# Mutating a nanobody against the RelE toxin

The target is RelE, the toxin of the gammaproteobacterial RelEB toxin-antitoxin system.

Target sequence: MKTVIETPTFIKTSRKIWSEEEIEDFIEYISMNSHVGKVITHGKGLRKIRWGGHFLGKRGAGRVIYMNILEDKVVLLLAYKKGKKKTTTPDDLKTLLNELNDD

Starting nanobody, numbered sequentially rather than by an antibody scheme: QVQLVESGGGLVQAGGSLRLSCAASGRTISRYNMGWFRQAPGKEREFVAAISSDGDSTYYADSVKGRFTISRDNAKNTVYLQMNSLKPEDTAVYYCAAGGHADDPRRAVPYQYWGQGTQVTVSS

Predicted structure:
Amino acid sequence: MKTVIETPTFIKTSRKIWSEEEIEDFIEYISMNSHVGKVITHGKGLRKIRWGGHFLGKRGAGRVIYMNILEDKVVLLLAYKKGKKKTTTPDDLKTLLNELNDD
Amino acid sequence: QVQLVESGGGLVQAGGSLRLSCAASGRTISRYNMGWFRQAPGKEREFVAAISSDGDSTYYADSVKGRFTISRDNAKNTVYLQMNSLKPEDTAVYYCAAGGHADDPRRAVPYQYWGQGTQVTVSS
């Protein structure tokens, strides 16, 4: 079970998609399943996972961008709906990571 | 947190029927996709059936299609597995599972909450 850290960007973006109860469920899930998300190509260790909605992502599923830090932490960086954010660049990733450090 | 408790298992003769129940507590199951899995001694856990959170989609392992029916009653916070035409090969511990991960229902990964299981034994 890993410590889950929410960045300000994740807090803001996730509430546009999910209820507090659904976010609590996700946090419980990812704390124990942080290696399930797909590694983002050229994402420098960032992962993407689908959450909520119908099986197979057919309806209502959102996406969470996150990373594992050390053996014991998961940092939640961004949430979005399908089609809203199609490409995550190295500069986008750097901006998200800088937000964590400025915390 | 959700706790899941299965019931309805037991000993039944081949050709018979059983109805399993999975009672949830802690949170309502209306947001969860739900599944049934089973594990026989010495074998890996296998998928049996799943139902989407809205009840509109159901999925079955090929070995149980036409014999088993999954259903849900969100008002009672309960999921059911009706098992008809039981065979000795259906003998296993049956587990209820719940989750919010939008992935393949036939895999265990989508499910974050698991019951302790109920034994089903089908005699020849």

Every structure and binding outcome here comes from computation, not experiment.

1. Ser57→Leu + Gly100→Ile is predicted to weaken binding relative to the starting nanobody, the first incumbent. Ser57, in CDR2, only grazes target His54, while Gly100, in CDR3, forms a backbone hydrogen bond with target Gly52. The candidate has no reliable pose. A β-branched isoleucine may crowd that backbone pairing, though either mutation could be responsible.

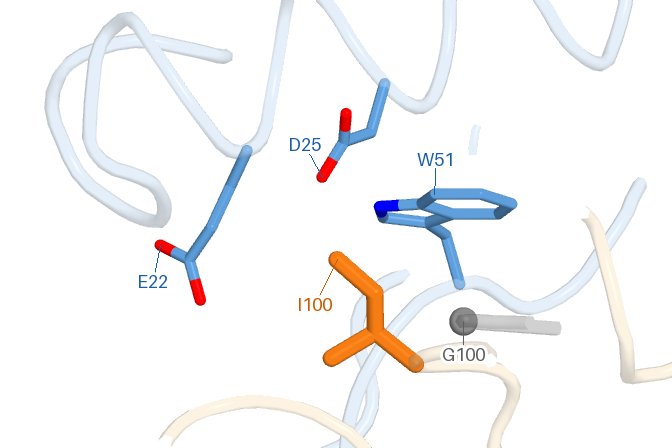
Gly100→Ile, with the old side chain in gray, the new one in orange, and target Glu22, Asp25 and Trp51 in blue. The close-ups each come from a single predicted structure, whose polar contacts are dashed; only those that persist from model to model count as bonds in the text.

2. His101→Asp + Gln112→Ala gives a poorer predicted binder. In the incumbent's CDR3, His101 lies against target Tyr29, Ile49 and Trp51 and hydrogen-bonds to Tyr29 and the Arg50 backbone. Gln112 also rests on target Tyr29 and bonds to the Asp25 backbone. No dependable complex emerges, perhaps because aspartate brings charge into a largely nonpolar patch while alanine gives up reach.

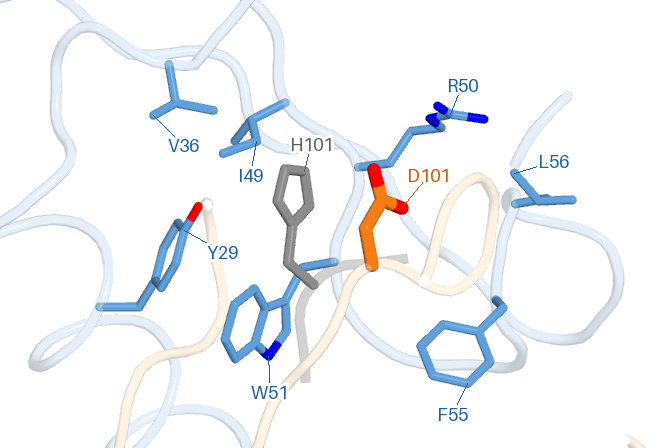
His101→Asp overlaid on the incumbent's pose, with target Tyr29, Ile49, Arg50 and Trp51.

3. With Met34→Val + Asp104→Thr, the nanobody is less likely to bind, by the model. Met34 of CDR1 merely brushes target Phe55, and Asp104 of CDR3 leans on target Leu56. The new pose is uncertain, and these modest contacts do not explain the loss.

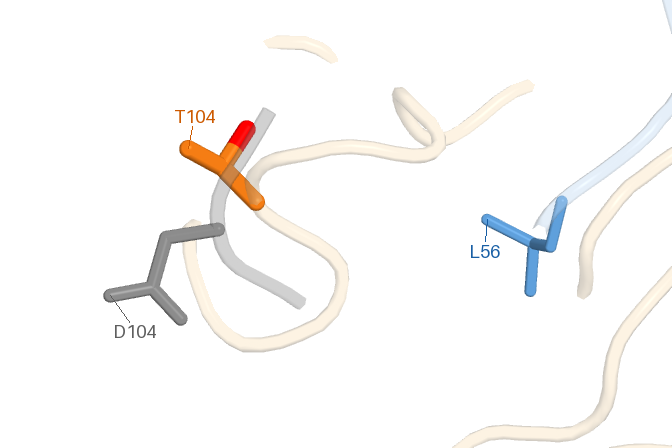
Asp104→Thr beside target Leu56.

4. Pro105→Gln + Tyr113→Phe is predicted to be deleterious, and the candidate cannot be placed with confidence. In CDR3, Pro105 covers target Phe55 and Leu56, while Tyr113 hydrogen-bonds to target Asp25 and Glu28. Glutamine is polar for such a hydrophobic spot, and phenylalanine lacks the hydroxyl that serves the acids, so either may contribute.

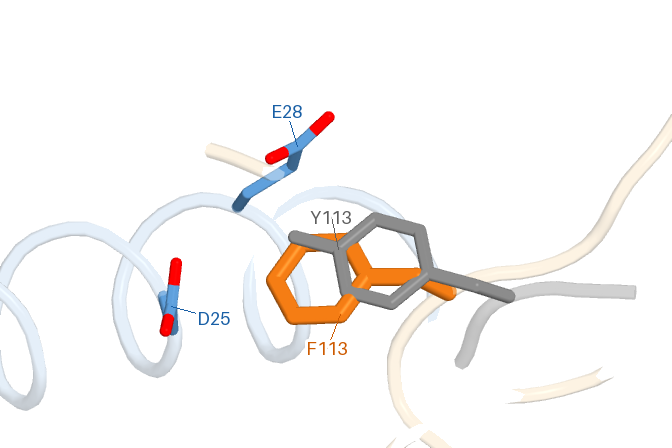
Tyr113→Phe with target Asp25 and Glu28.

5. His101→Trp + Gln112→Leu is predicted to be neutral, so the incumbent stays. Trp101 gives up the histidine's contacts and only skims target Gly52 and Phe55, and binder residues 100, 102 and 103 lose backbone hydrogen bonds to the target. Leu112 lies across target Asp25, Glu28 and Tyr29. Its packing may offset the losses, but the contacts leave the tie largely unexplained.

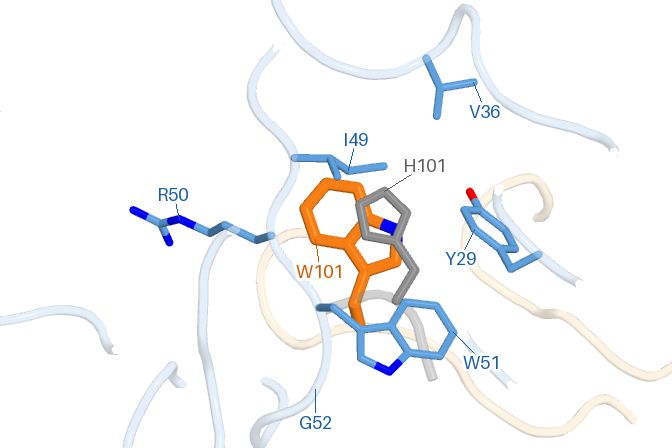
His101→Trp with target Tyr29, Ile49, Trp51 and Gly52.

6. The model rates Gly100→Asn + Pro105→Val as less likely to bind. The mutations fall on the backbone pairing with target Gly52 and on the hydrophobic contact with target Phe55 and Leu56. Losing glycine's freedom and proline's constraint together could reshape CDR3, but there is no trustworthy pose to show this.

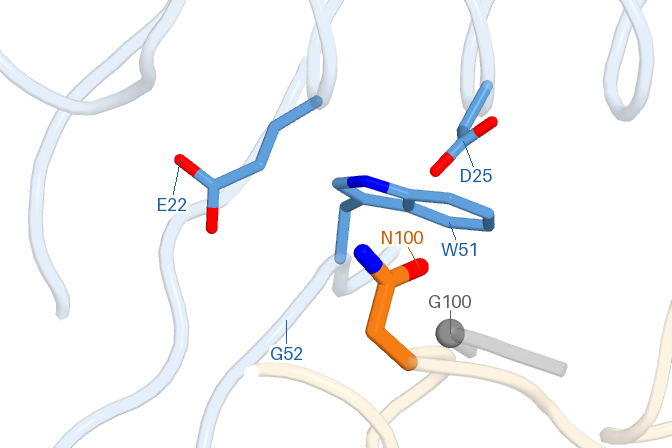
Gly100→Asn with target Glu22, Trp51 and Gly52.

7. Gly100→Met + His101→Asn is predicted to strengthen binding and becomes the incumbent. Met100 keeps the backbone bond to target Gly52 and adds packing against target Glu22, Trp51 and Gly52. Asn101 stays on target Tyr29 and Trp51 without the histidine's hydrogen bonds, and binder Pro110 now meets target Phe55. Flexible, unbranched methionine may fit where isoleucine and asparagine do not, although its effect cannot be separated from that of Asn101.

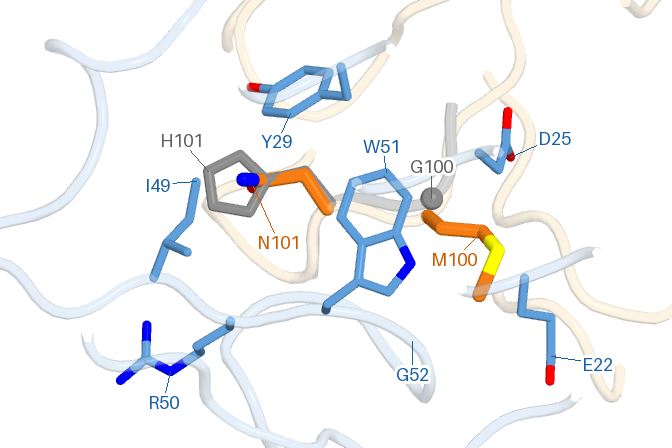
Gly100→Met + His101→Asn with target Glu22, Tyr29, Trp51 and Gly52.

8. Arg27→Lys + Tyr59→Phe makes a poorer predicted binder. Arg27 of CDR1 forms salt bridges with target Glu21 and Asp25, whereas lysine touches Glu21 but pairs only with Asp25. Phe59 in CDR2 meets target Phe55 just as tyrosine does. Arginine's broad guanidinium group probably spans the acids better, though the missing hydroxyl at binder position 59 may also matter.

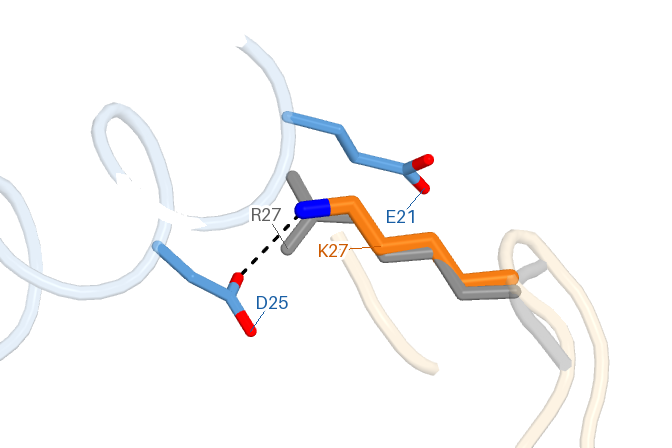
Arg27→Lys with target Glu21 and Asp25.

9. Tyr32→Phe + Asp104→Gln is predicted to weaken binding. In CDR1, Phe32 loses the tyrosine's hydrogen bond to target Asp25 and most of its packing. Gln104 leaves target Leu56 and finds no stable partner. Binder Asp56 also loses its salt bridge to target Arg59. Gains elsewhere, including a salt bridge from binder Asp103 to target Arg50, apparently fail to compensate.

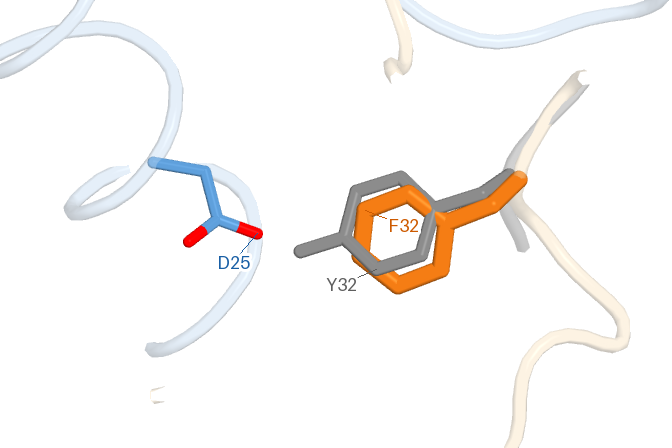
Tyr32→Phe beside target Asp25.

10. For Asp104→Gln + Pro105→Val, the prediction is much weaker binding. These CDR3 neighbors both rest on target Leu56 in the incumbent, and Pro105 also touches target Phe55. Replacing them together may unsettle this part of the loop, but the pose is too uncertain to tell.

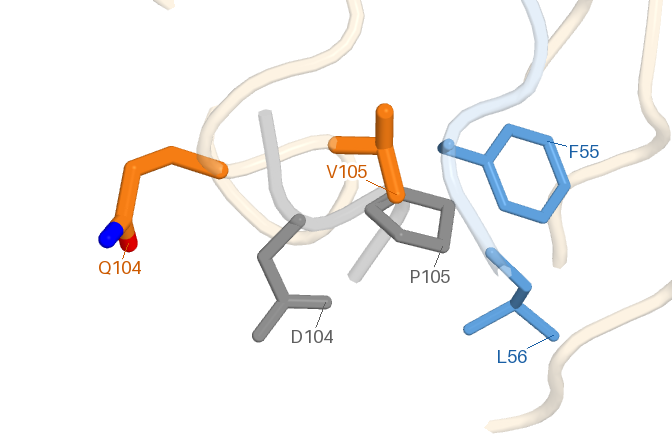
Asp104→Gln + Pro105→Val with target Phe55 and Leu56.

11. Tyr32→Phe + Pro105→Val is also predicted to be deleterious. Phe32 again only grazes target Asp25, and Val105 keeps target Phe55 but releases Leu56. Binder Ser52 and Ser57 settle onto target Phe55, while binder Asn33 loses its bond to the target's Gly53 backbone and binder Asp56 its salt bridge to target Arg59. The lost polar contacts seem to outweigh the new packing.

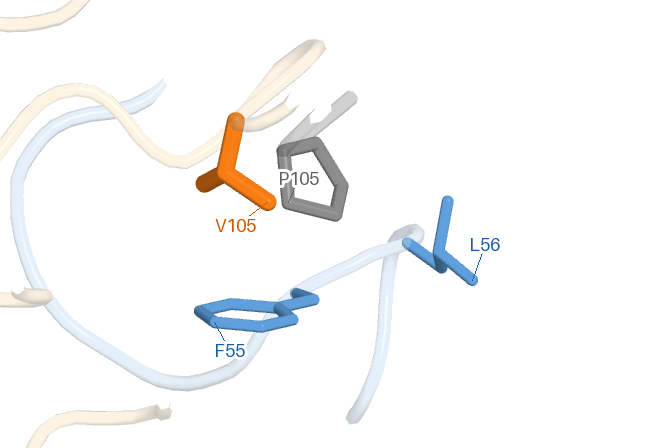
Pro105→Val with target Phe55 and Leu56.

12. Asn33→Phe + Ala102→Val leaves the nanobody far less likely to bind, by the model, with no credible pose. Asn33 in CDR1 bonds to the target's Gly53 backbone and touches Phe55. Ala102 in CDR3 lies against target Arg50 and pairs backbone to backbone with target Leu56 and Gly57. Such close approaches probably leave little room for larger side chains, and phenylalanine cannot replace the amide's hydrogen bond.

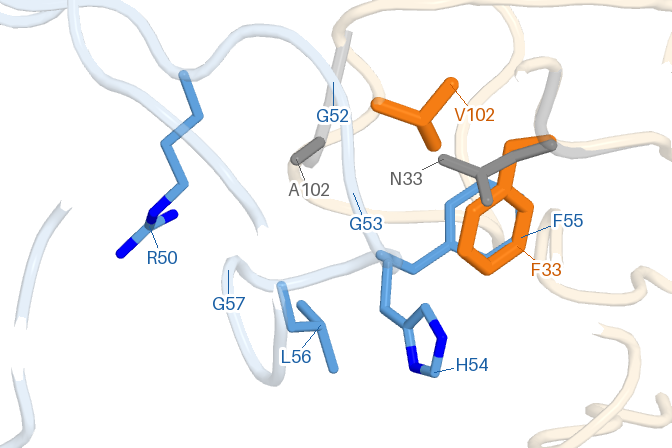
Asn33→Phe + Ala102→Val overlaid on the incumbent's pose, with target Arg50, Gly53, Phe55, Leu56 and Gly57.

13. Pro105→Val + Pro110→Gly is predicted to strengthen binding greatly, and it replaces the incumbent. Val105 retains target Phe55 but not Leu56, while Gly110 gives up the proline's contact with target Phe55 and just brushes Tyr29. Binder Asn33 shifts its hydrogen bond from the target's Gly53 backbone to that of Gly52, and binder Ser52 gains target Phe55. The contacts alone hardly explain so large a gain. Since every earlier Val105 candidate keeps Pro110 and fares worse, glycine may give CDR3 the freedom to accommodate valine.

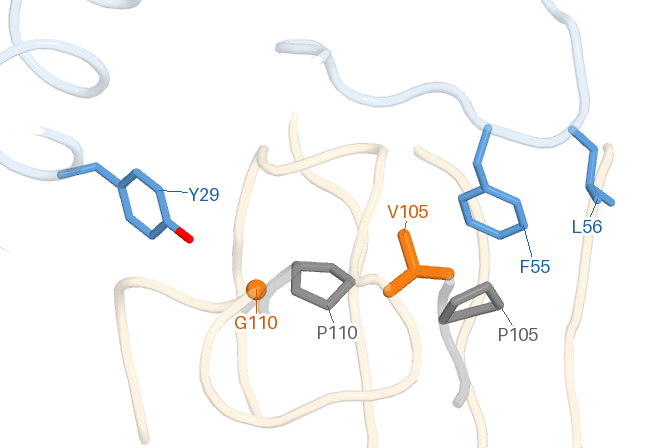
Pro105→Val + Pro110→Gly with target Tyr29, Phe55 and Leu56.

14. The double reversion Asn101→His + Gly110→Pro is a much poorer predicted binder and has no reliable pose. In the incumbent, Asn101 hydrogen-bonds to target Tyr29 and nestles against Tyr29, Ile49 and Trp51, while Gly110 hardly touches the target. Histidine and proline both fit in the starting nanobody, so the likely problem is a mismatch with a loop that now carries Met100 and Val105.

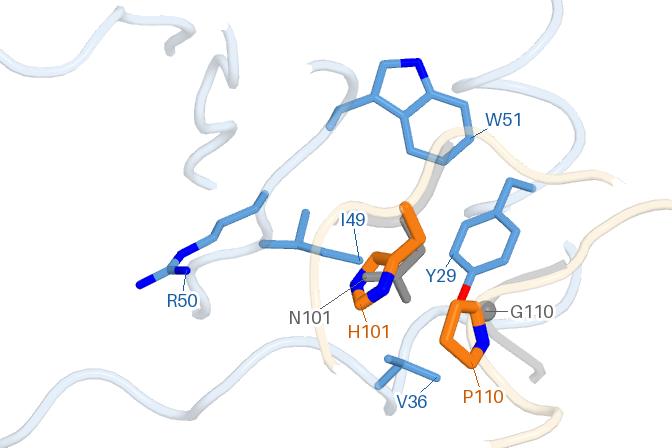
Asn101→His + Gly110→Pro with target Tyr29, Ile49 and Trp51.

15. Ser53→Trp + Tyr59→Arg, both in CDR2, is predicted to be strongly deleterious. Ser53 hugs target Gly53, bonding to it through both backbone and side chain, whereas tryptophan abandons it for target Arg59. The binder's new Arg59 still touches target Phe55. Binder Asn33 and Ala102 lose bonds to the backbones of target Gly52 and Arg50, respectively, suggesting that the bulky indole disturbs the close fit.

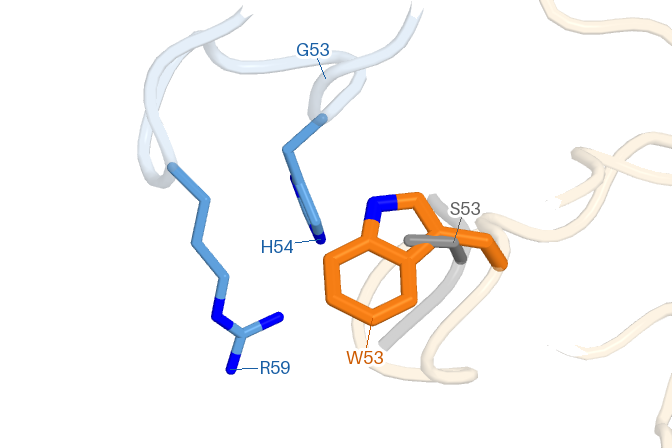
Ser53→Trp with target Gly53, His54 and Arg59.

16. Tyr32→Phe + Asp104→Gln, the pair from candidate 9, now gives a better predicted binder and becomes the incumbent. Phe32 again forfeits the hydrogen bond to target Asp25, only skimming it and target Gly53, but binder Arg27 regains a salt bridge to target Glu21. Position 104 merely grazes target Val36 before and after, so this time the mutation costs no packing on target Leu56. The remodeled CDR3 plausibly explains why the same pair gives the opposite outcome.

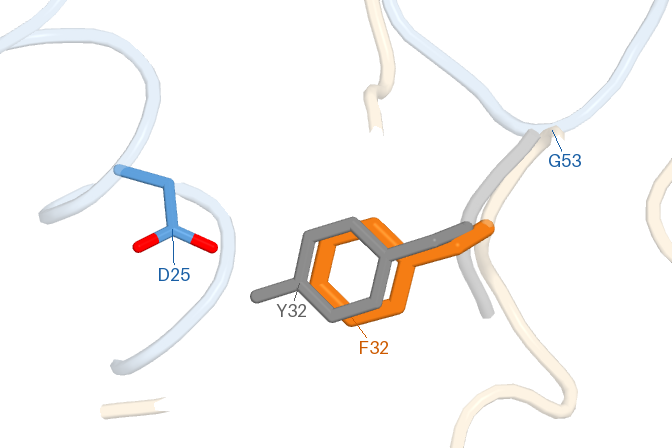
Tyr32→Phe with target Asp25 and Gly53.

17. With Ser57→Ile + Gly110→Ile, binding is predicted to weaken sharply, and no convincing pose is found. Ser57 lies against target Phe55, and Gly110 sits lightly beside target Tyr29. Isoleucine could crowd the first site or restrict CDR3 at the second, and this candidate cannot distinguish the two.

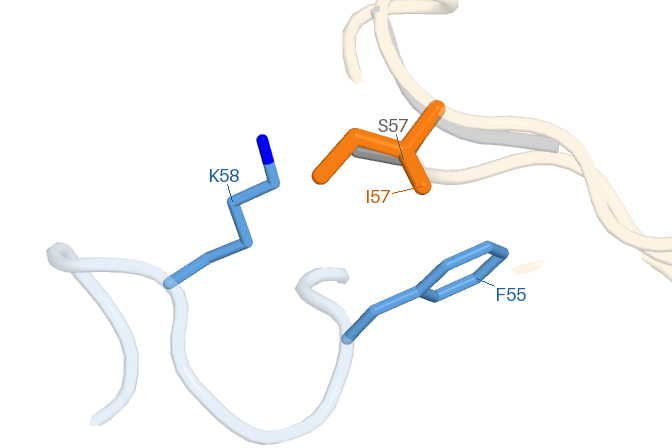
Ser57→Ile overlaid on the incumbent's pose, with target Phe55 and Lys58.

The best design overall is candidate 16, which carries Tyr32→Phe + Gly100→Met + His101→Asn + Asp104→Gln + Pro105→Val + Pro110→Gly. It is a far better predicted binder than the starting nanobody, and its interface is modeled with confidence.

Final sequence: QVQLVESGGGLVQAGGSLRLSCAASGRTISRFNMGWFRQAPGKEREFVAAISSDGDSTYYADSVKGRFTISRDNAKNTVYLQMNSLKPEDTAVYYCAAGMNADQVRRAVGYQYWGQGTQVTVSS

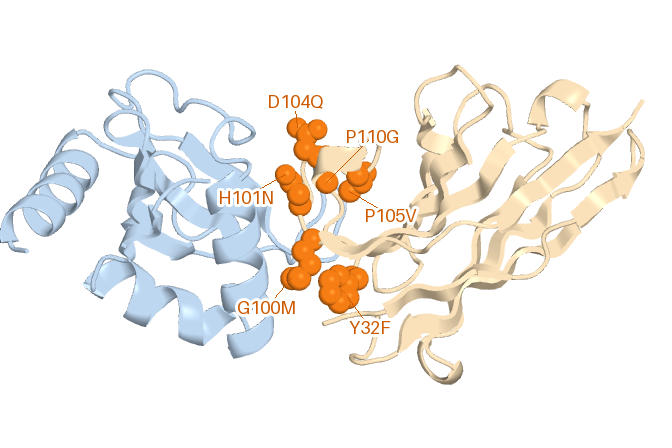
The whole final complex, with the target in pale blue, the binder in pale orange and the side chains that differ from the start as orange spheres.

Against RelE, the predictions favor a binder that follows the target's backbone from Arg50 to Leu56. Small or polar residues make this approach at binder Asn33, Ser53 and Ala102, with Asp103 pairing with target Arg50. Flexible, nonpolar Met100 and compact, polar Asn101 cover target Trp51, and Asn101 and Gln112 meet target Tyr29. Binder Asn33, Ser52, Ser57, Tyr59 and Val105 surround target Phe55. The acidic helix bearing target Glu21, Glu22 and Asp25 suits arginines at binder positions 27 and 31 and a hydrogen-bond donor such as Tyr113.

The predictions disfavor candidates with added bulk at binder positions 33, 53, 57 or 102, an acid at 101, or proline or isoleucine in place of Gly110. Each of these was tested alongside another mutation, so none is individually convicted. Context matters as well, since Val105, Phe32 and Gln104 appear in improved predicted binders only when Gly110 is present.